Shaping a minibinder against Paenibacillus FlgN

A lone tyrosine stands out among the leucines and polar side chains of this largely helical site on FlgN, a flagellar biosynthesis protein from Paenibacillus. The starting binder laid two helices, joined by a proline-rich loop, along it. All structures and effects on binding here came from prediction, and none was measured.

Target: MSMTGMIEILQQQLNLYERLLVCEEEKKPLILANEVVKLNVLTQKEKLLTAQADELETNRLLMTARHFKELGFRNRSGILSDLIKSVNHPEEKRQLMEMHESLTRVLTRLKQINEENQMLIQQSLDFVNFSISLMVEDPNEDVTYQHPMSTNYGNKRNWYDSRA

Starting binder: MVFEKLWRILKAQFAIFKMIHKLQERAAPPPPPPPSDEAEELFEEAAEENDEFWDEFEEEYIE

Predicted complex (target, then binder):
């Protein structure tokens, strides 16, 4: 089996992952600026891109399985490096190795950016939770030193008591 | 489907961001109800799934 079809799929995957990378890179300033609507637009773009990525990955795995079946192997892994080791044609092997390197580079970068965006969201969550805890801890605390003398319930947080 | 998992992670990250935005709006006006662990639990689940996705994907694809 010629590797031309495999190389085409890998190129389409590379192009797609680069588009995902651009989306993830564009999210960072939107997260920092609290741009909910614009972030939603990027997230919807990623929905389409990930659906396309699943189609390409399915096709890649099918072509990989067909390749190993023609070599007399069944149930080989779908790992790209294993496919490359099995290819004897020098130019096809070289092109596959270049594609593997490019895909590795893009996906490593995509992982880094996705993890950075995840950390920014975590930091925003921590800040909000901290801010809320300050408001719940009784903003009148300094004024109530005489309340120890009365020791009653009146010191309970109103949101517990008065919401009913 | 491998990238359906990535989509679910990306969708969850946006959903959590939107929840944070709503909490920030409430934090400025009248005091909100006690902090919800829901956003934190959802974030922890999404973060764990994200880590698992990248580990599996790197193993099968990158190395």
């Amino acid at each position: 089996m010629s590797m031309t079809g495999m190389i085409e799929i890998l190129q389409q995957q590379l192009n797609l992952y680069e588009r995902l990378l651009v989306c993830e890179e564009e999210k960072k300033p939107l997260i920092l600026a609290n741009e909910v609507v614009k972030l939603n637009v990027l997230t919807q773009k990623e929905k389409l891109l990930t659906a396309q990525a699943d189609e390409l990955e399915t096709n890649r795995l099918l072509m990989t399985a067909r390749h190993f079946k023609e070599l007399g192997f069944r149930n080989r892994s779908g790992i790209l490096s294993d496919l490359i080791k099995s290819v004897n044609h020098p130019e096809e092997k070289r092109q596959l190795m270049e594609m593997h390197e490019s895909l590795t580079r893009v996906l490593t970068r995509l992982k880094q950016i996705n993890e950075e965006n995840q950390m920014l969201i975590q930091q925003s969550l921590d800040f909000v939770n901290f801010s809320i805890s300050l408001m719940v801890e009784d903003p009148n605390e300094d004024v109530t030193y005489q309340h120890p003398m009365s020791t009653n319930y009146g010191n309970k947080r109103n949101w517990y008591d008065s919401r009913a | 489907m491998v990238f359906e998992k990535l989509w679910r992670i990306l969708k969850a990250q946006f959903a959590i961001f939107k929840m944070i935005h709503k909490l920030q709006e409430r934090a400025a006006p009248p005091p909100p109800p006690p902090p919800s662990d829901e956003a934190e639990e959802l974030f922890e689940e999404a973060a764990e799934e994200n880590d698992e996705f990248w580990d599996e994907f790197e193993e099968e694809y990158i190395e």

Each design was made from the template, meaning the best binder up to that point, and compared with it.

1. With Ala28Gly + Pro33Leu, predicted binding improved, and this became the template. Both changes lay in the loop, where Pro33 had only grazed target Ile132. Neither new residue held a steady contact, so the interface did not explain the gain.

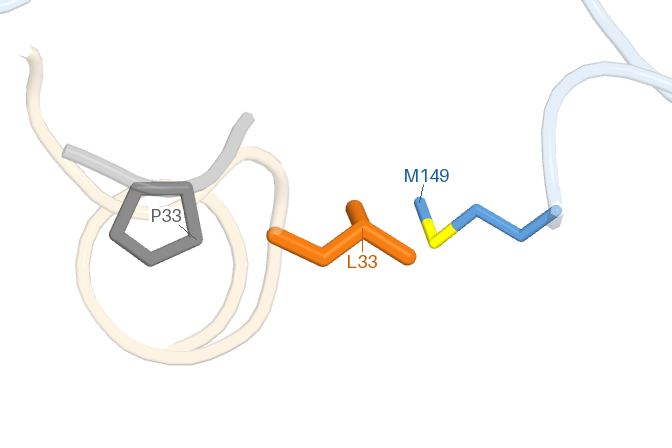
Pro33Leu near target Met149, the old binder overlaid on the new pose, with the old side chain gray, the new orange and target residues blue. Dashes in these pictures mark polar contacts in a single prediction; the text counts only contacts that most of the models share.

2. Ala27Pro + Phe57Val + Tyr61Phe was probably a far better binder, and all three changes were kept. Loop residue 27 made no steady contact. On the second helix, Val57 still packed against target Leu107. Phe61 gave up the tyrosine's hydrogen bond to target Glu57 but lay against Glu57, Arg60 and Leu107. A nonpolar ring may have suited this partly greasy patch, though no change was tested alone.

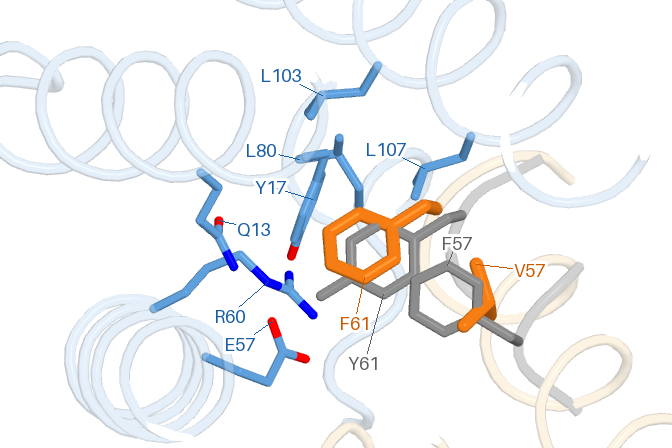
Tyr61Phe and Phe57Val with target Tyr17, Glu57, Arg60 and Leu107.

3. After Pro29Gly + Glu60Arg, computed affinity was neither gained nor lost, and the template stood. Loop position 29 stayed clear of the target. Near the binder's C-terminus, Glu60 had paired with target Arg60 while facing target Glu57. Arginine swapped the attraction and repulsion, which plausibly evened out, and kept the backbone hydrogen bond to target Leu80.

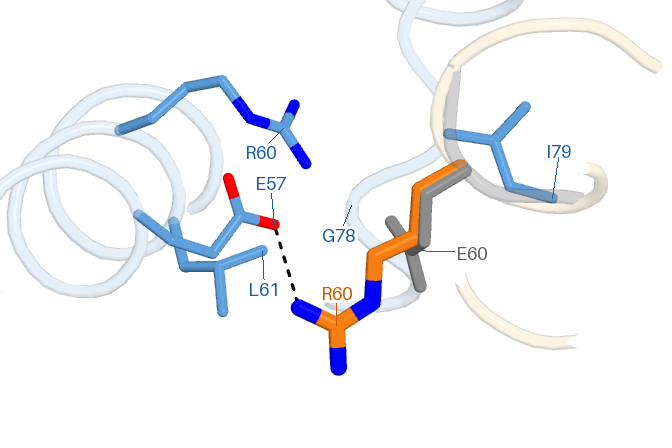
Glu60Arg with target Glu57, Arg60 and Gly78.

4. Leu10Ala + Ala39Leu + Phe43Leu behaved in the model as a compromised binder. On the first helix, Leu10 had rested against target Glu46, which alanine scarcely reached. On the second, Leu39 maintained the contact with target Leu125, while Leu43 held Ile121 and Gln122 but lost Gln118. Thinner packing at 10 or 43 could have been responsible.

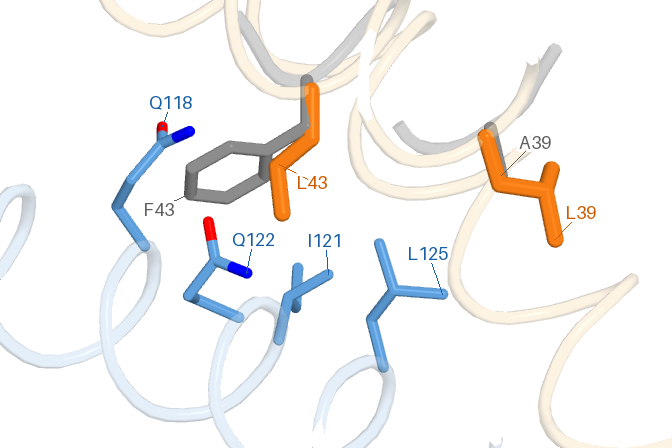
Phe43Leu and Ala39Leu with target Gln118, Ile121, Gln122 and Leu125.

5. Pro30Met + Glu40Met + Phe61His was expected to lower affinity sharply. Met30 let go of target Ile132, and Met40 stayed on target Leu125 without the hydrogen bond to Asn129. His61 hydrogen-bonded to target Glu57, as tyrosine had. That again hinted that a polar ring was less welcome here, but the other losses could have contributed.

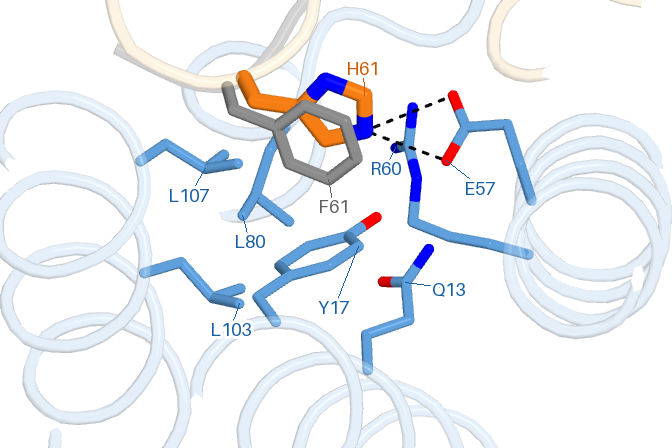
Phe61His with target Glu57, Arg60 and Leu107.

6. His21Phe + Arg26Phe + Pro29Met made the binder engage the target less well in the prediction. Phe21, on the first helix, added target Asn34 to the existing Val36 contact. In the loop, Phe26 found no steady partner and Met29 merely brushed target Trp159. The cause was unclear, though both added greasy bulk with little to cover it.

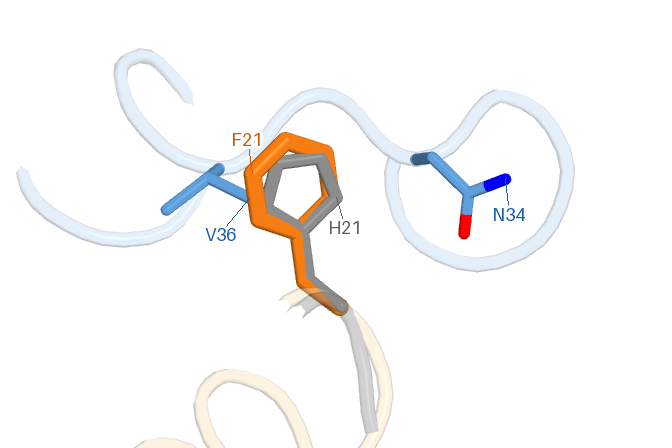
His21Phe with target Asn34 and Val36.

7. With Leu10Gly + Ser36Asn, modelled binding weakened. Asn36 preserved the serine's hydrogen bond to target Asn129, whereas Gly10 lost the packing on target Glu46, and nearby binder Phe14 left target Thr43. Both designs that shortened Leu10 had now suffered, suggesting that its bulk mattered. Glycine also tends to destabilize helices.

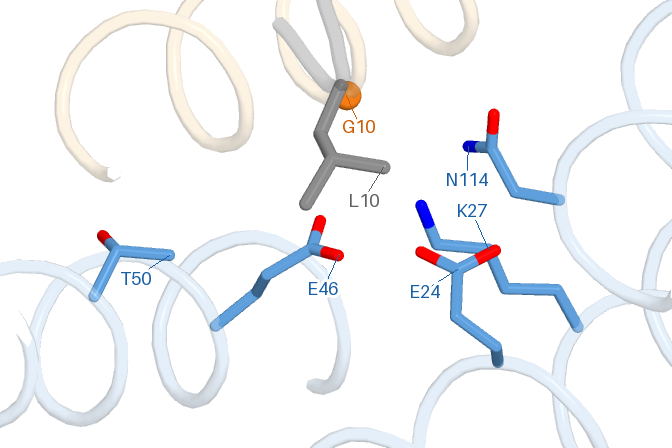
Leu10Gly with target Lys27, Glu46 and Thr50.

8. Leu6Phe + Leu23Ile + Ile62Lys was probably neutral for predicted binding and was not kept. Residue 6 moved from target Thr50 to Asn114, and Ile23 retained target Val128 but not Ile132. Lys62 left target Thr104 for Ile79 and a backbone hydrogen bond to Ser81. New contacts apparently offset the old.

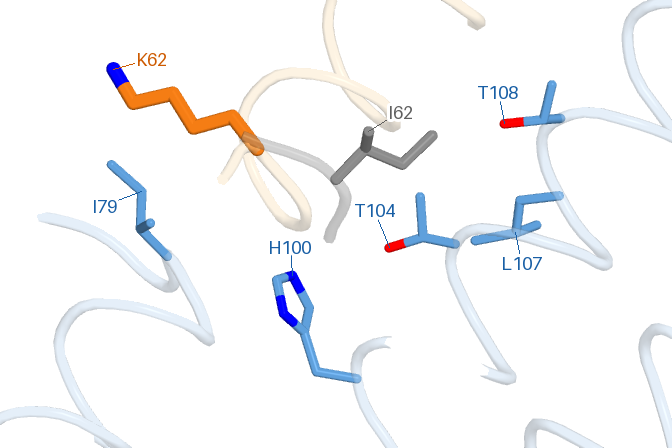
Ile62Lys with target Ile79, His100 and Thr104.

9. Following Pro30Arg + Glu40Asp, predicted affinity stayed about level. Arg30 traded packing on target Ile132 for a glancing touch on Met135. The shorter Asp40 still hydrogen-bonded to target Asn129 but no longer reached Leu125. Neither lost contact seemed essential.

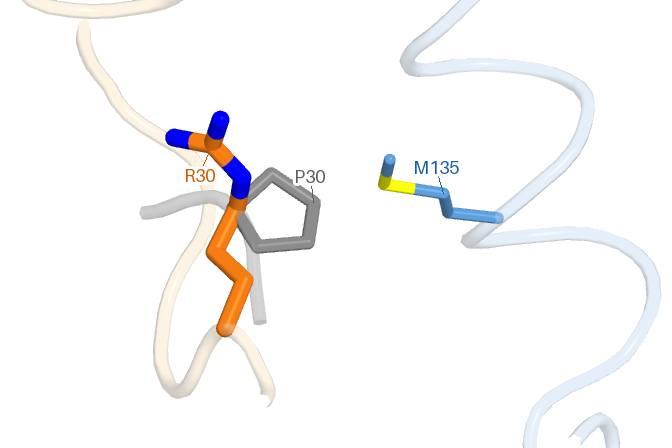
Pro30Arg near target Met135, the old binder overlaid on the new pose.

10. Phe3His + Glu58Gly behaved as a severely compromised binder in the model. His3 stayed against target Tyr17, Thr50 and Ala53, and added hydrogen bonds to Tyr17 and Asp54. Gly58 lost both the packing and the salt bridge with target Lys111. Burying a polar ring, breaking that ion pair or loosening the second helix might each have been costly.

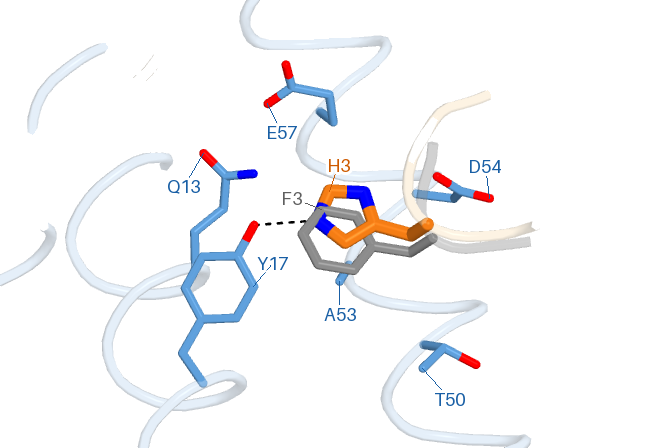
Phe3His with target Tyr17, Thr50, Ala53 and Asp54.

11. Val2Leu + Asn50Ser was expected to raise affinity, and this design became the template. Leu2 kept the backbone hydrogen bond to target Asp54. Mid-way along the second helix, Asn50 had hydrogen-bonded to target Asn114 and Gln118. Serine hardly touched them, and binder Gln13 took up both bonds. The smaller residue may have made room for the glutamine, although Leu2 could share the credit.

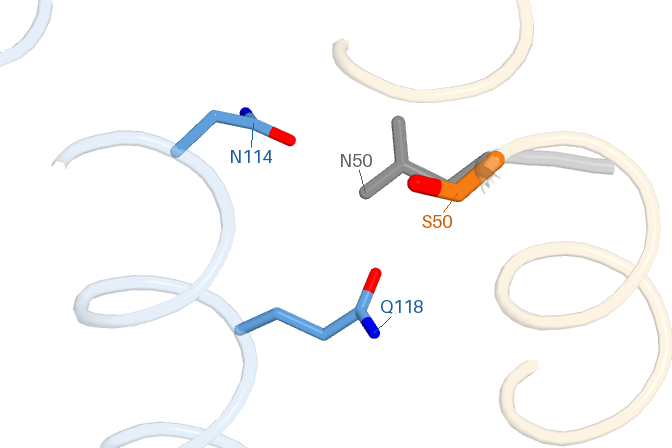
Asn50Ser with target Asn114 and Gln118.

12. Ser36Leu + Glu59Arg made no real difference to computed binding. At the start of the second helix, Leu36 replaced a hydrogen bond to target Asn129 with packing on Val128, Asn129 and Ile132, seemingly a fair exchange. Residue 59 only skimmed target Ile79 with either charge.

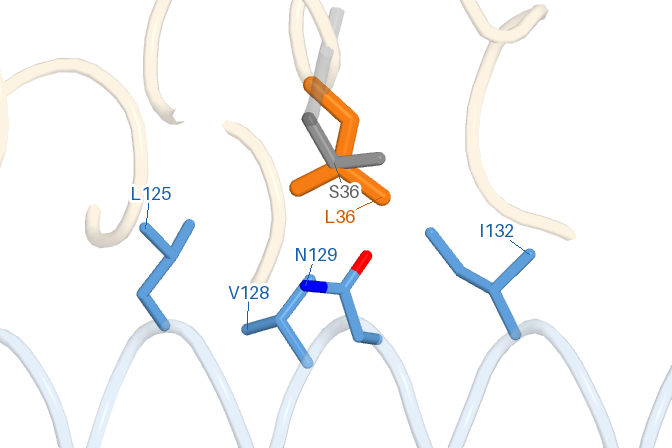
Ser36Leu with target Val128, Asn129 and Ile132.

13. With Met1Gly + His21Val, predicted binding held steady. Gly1 met target Asp54 through a backbone hydrogen bond where methionine had packed. Val21 reached target Asn34 and Val36, as phenylalanine had, so that extra contact brought no evident benefit in either design.

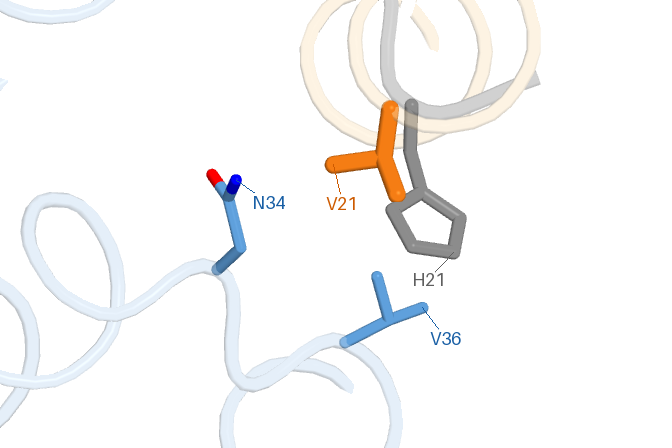
His21Val with target Asn34 and Val36.

14. Phe14Asp + Ser36Leu + Glu40Gln probably left modelled binding unchanged. Phe14 had covered target Val36, Leu39, Asn40 and Thr43. Aspartate abandoned the hydrophobic pair but hydrogen-bonded to the polar pair, perhaps compensating. Leu36 again packed on target Val128 and Asn129, while Gln40 shifted its hydrogen bond from target Asn129 to Gln122.

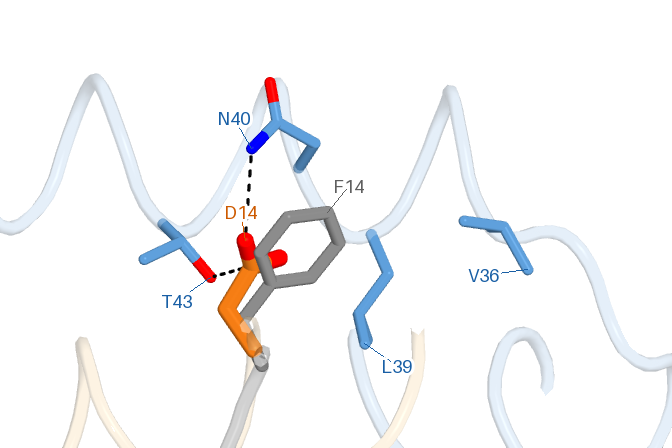
Phe14Asp with target Val36, Leu39, Asn40 and Thr43.

15. As a result of Phe43Met + Glu60Arg, computed affinity neither rose nor fell. Flexible Met43 kept target Gln118 and Gln122 and also reached Ile121, apparently an adequate substitute for the ring. Arg60 once more paired with target Glu57 at the price of facing the target's own Arg60.

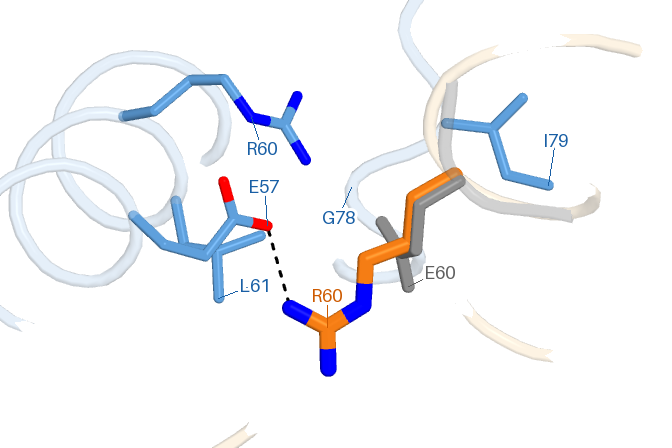
Glu60Arg with target Glu57, Arg60 and Gly78.

16. Phe3Met + Leu6Phe + Glu40Gln was expected to leave affinity intact. Met3 preserved the packing on target Tyr17, Thr50 and Ala53, consistent with a preference for nonpolar bulk that need not be aromatic. Phe6 turned from target Thr50 toward Leu110 and Asn114. Gln40 held target Leu125 and Asn129 without needing a charge.

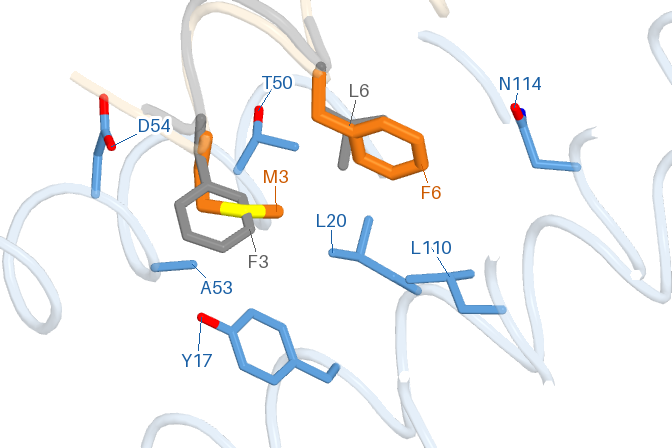
Phe3Met and Leu6Phe with target Tyr17, Thr50, Ala53, Leu110 and Asn114.

Design 11 was the best overall, predicted to bind far better than the starting binder and with a confidently modelled interface. It carried Val2Leu + Ala27Pro + Ala28Gly + Pro33Leu + Asn50Ser + Phe57Val + Tyr61Phe.

Final binder: MLFEKLWRILKAQFAIFKMIHKLQERPGPPPPLPPSDEAEELFEEAAEESDEFWDEVEEEFIE

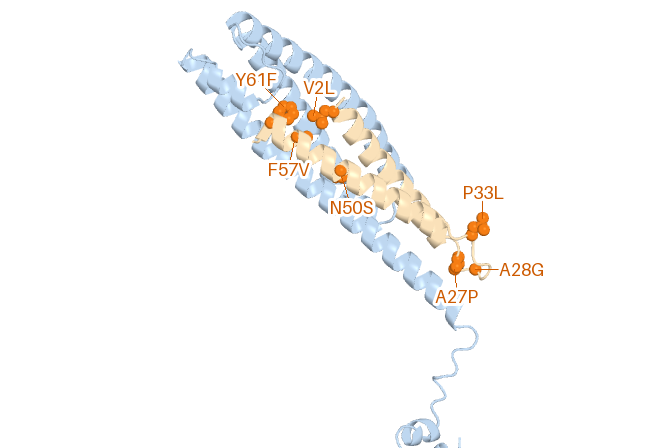
The final complex, with the target pale blue, the binder pale orange and side chains that differ from the start as orange spheres.

The predictions favored nonpolar packing along both binder helices, with the caveat that every change came in company. That meant phenylalanine or methionine at 3 against target Tyr17, leucine at 10 against Glu46, phenylalanine or methionine at 43 against Gln118 and Gln122, and Val57 with Phe61 against Leu107. Binder Trp7, Phe17, Ile20 and Trp54 also carried the interface but were never varied.

The favored polar arrangement was binder Gln13 bonding to target Asn114 and Gln118, with a small serine at 50, and binder Glu58 pairing with target Lys111. Position 40 accepted an acid or an amide, 60 either charge, and 14 and 36 either polar or nonpolar residues. The predictions argued against shrinking Leu10 and, less separably, against histidine at 3 or 61, glycine at 58 and extra greasy bulk in the loop.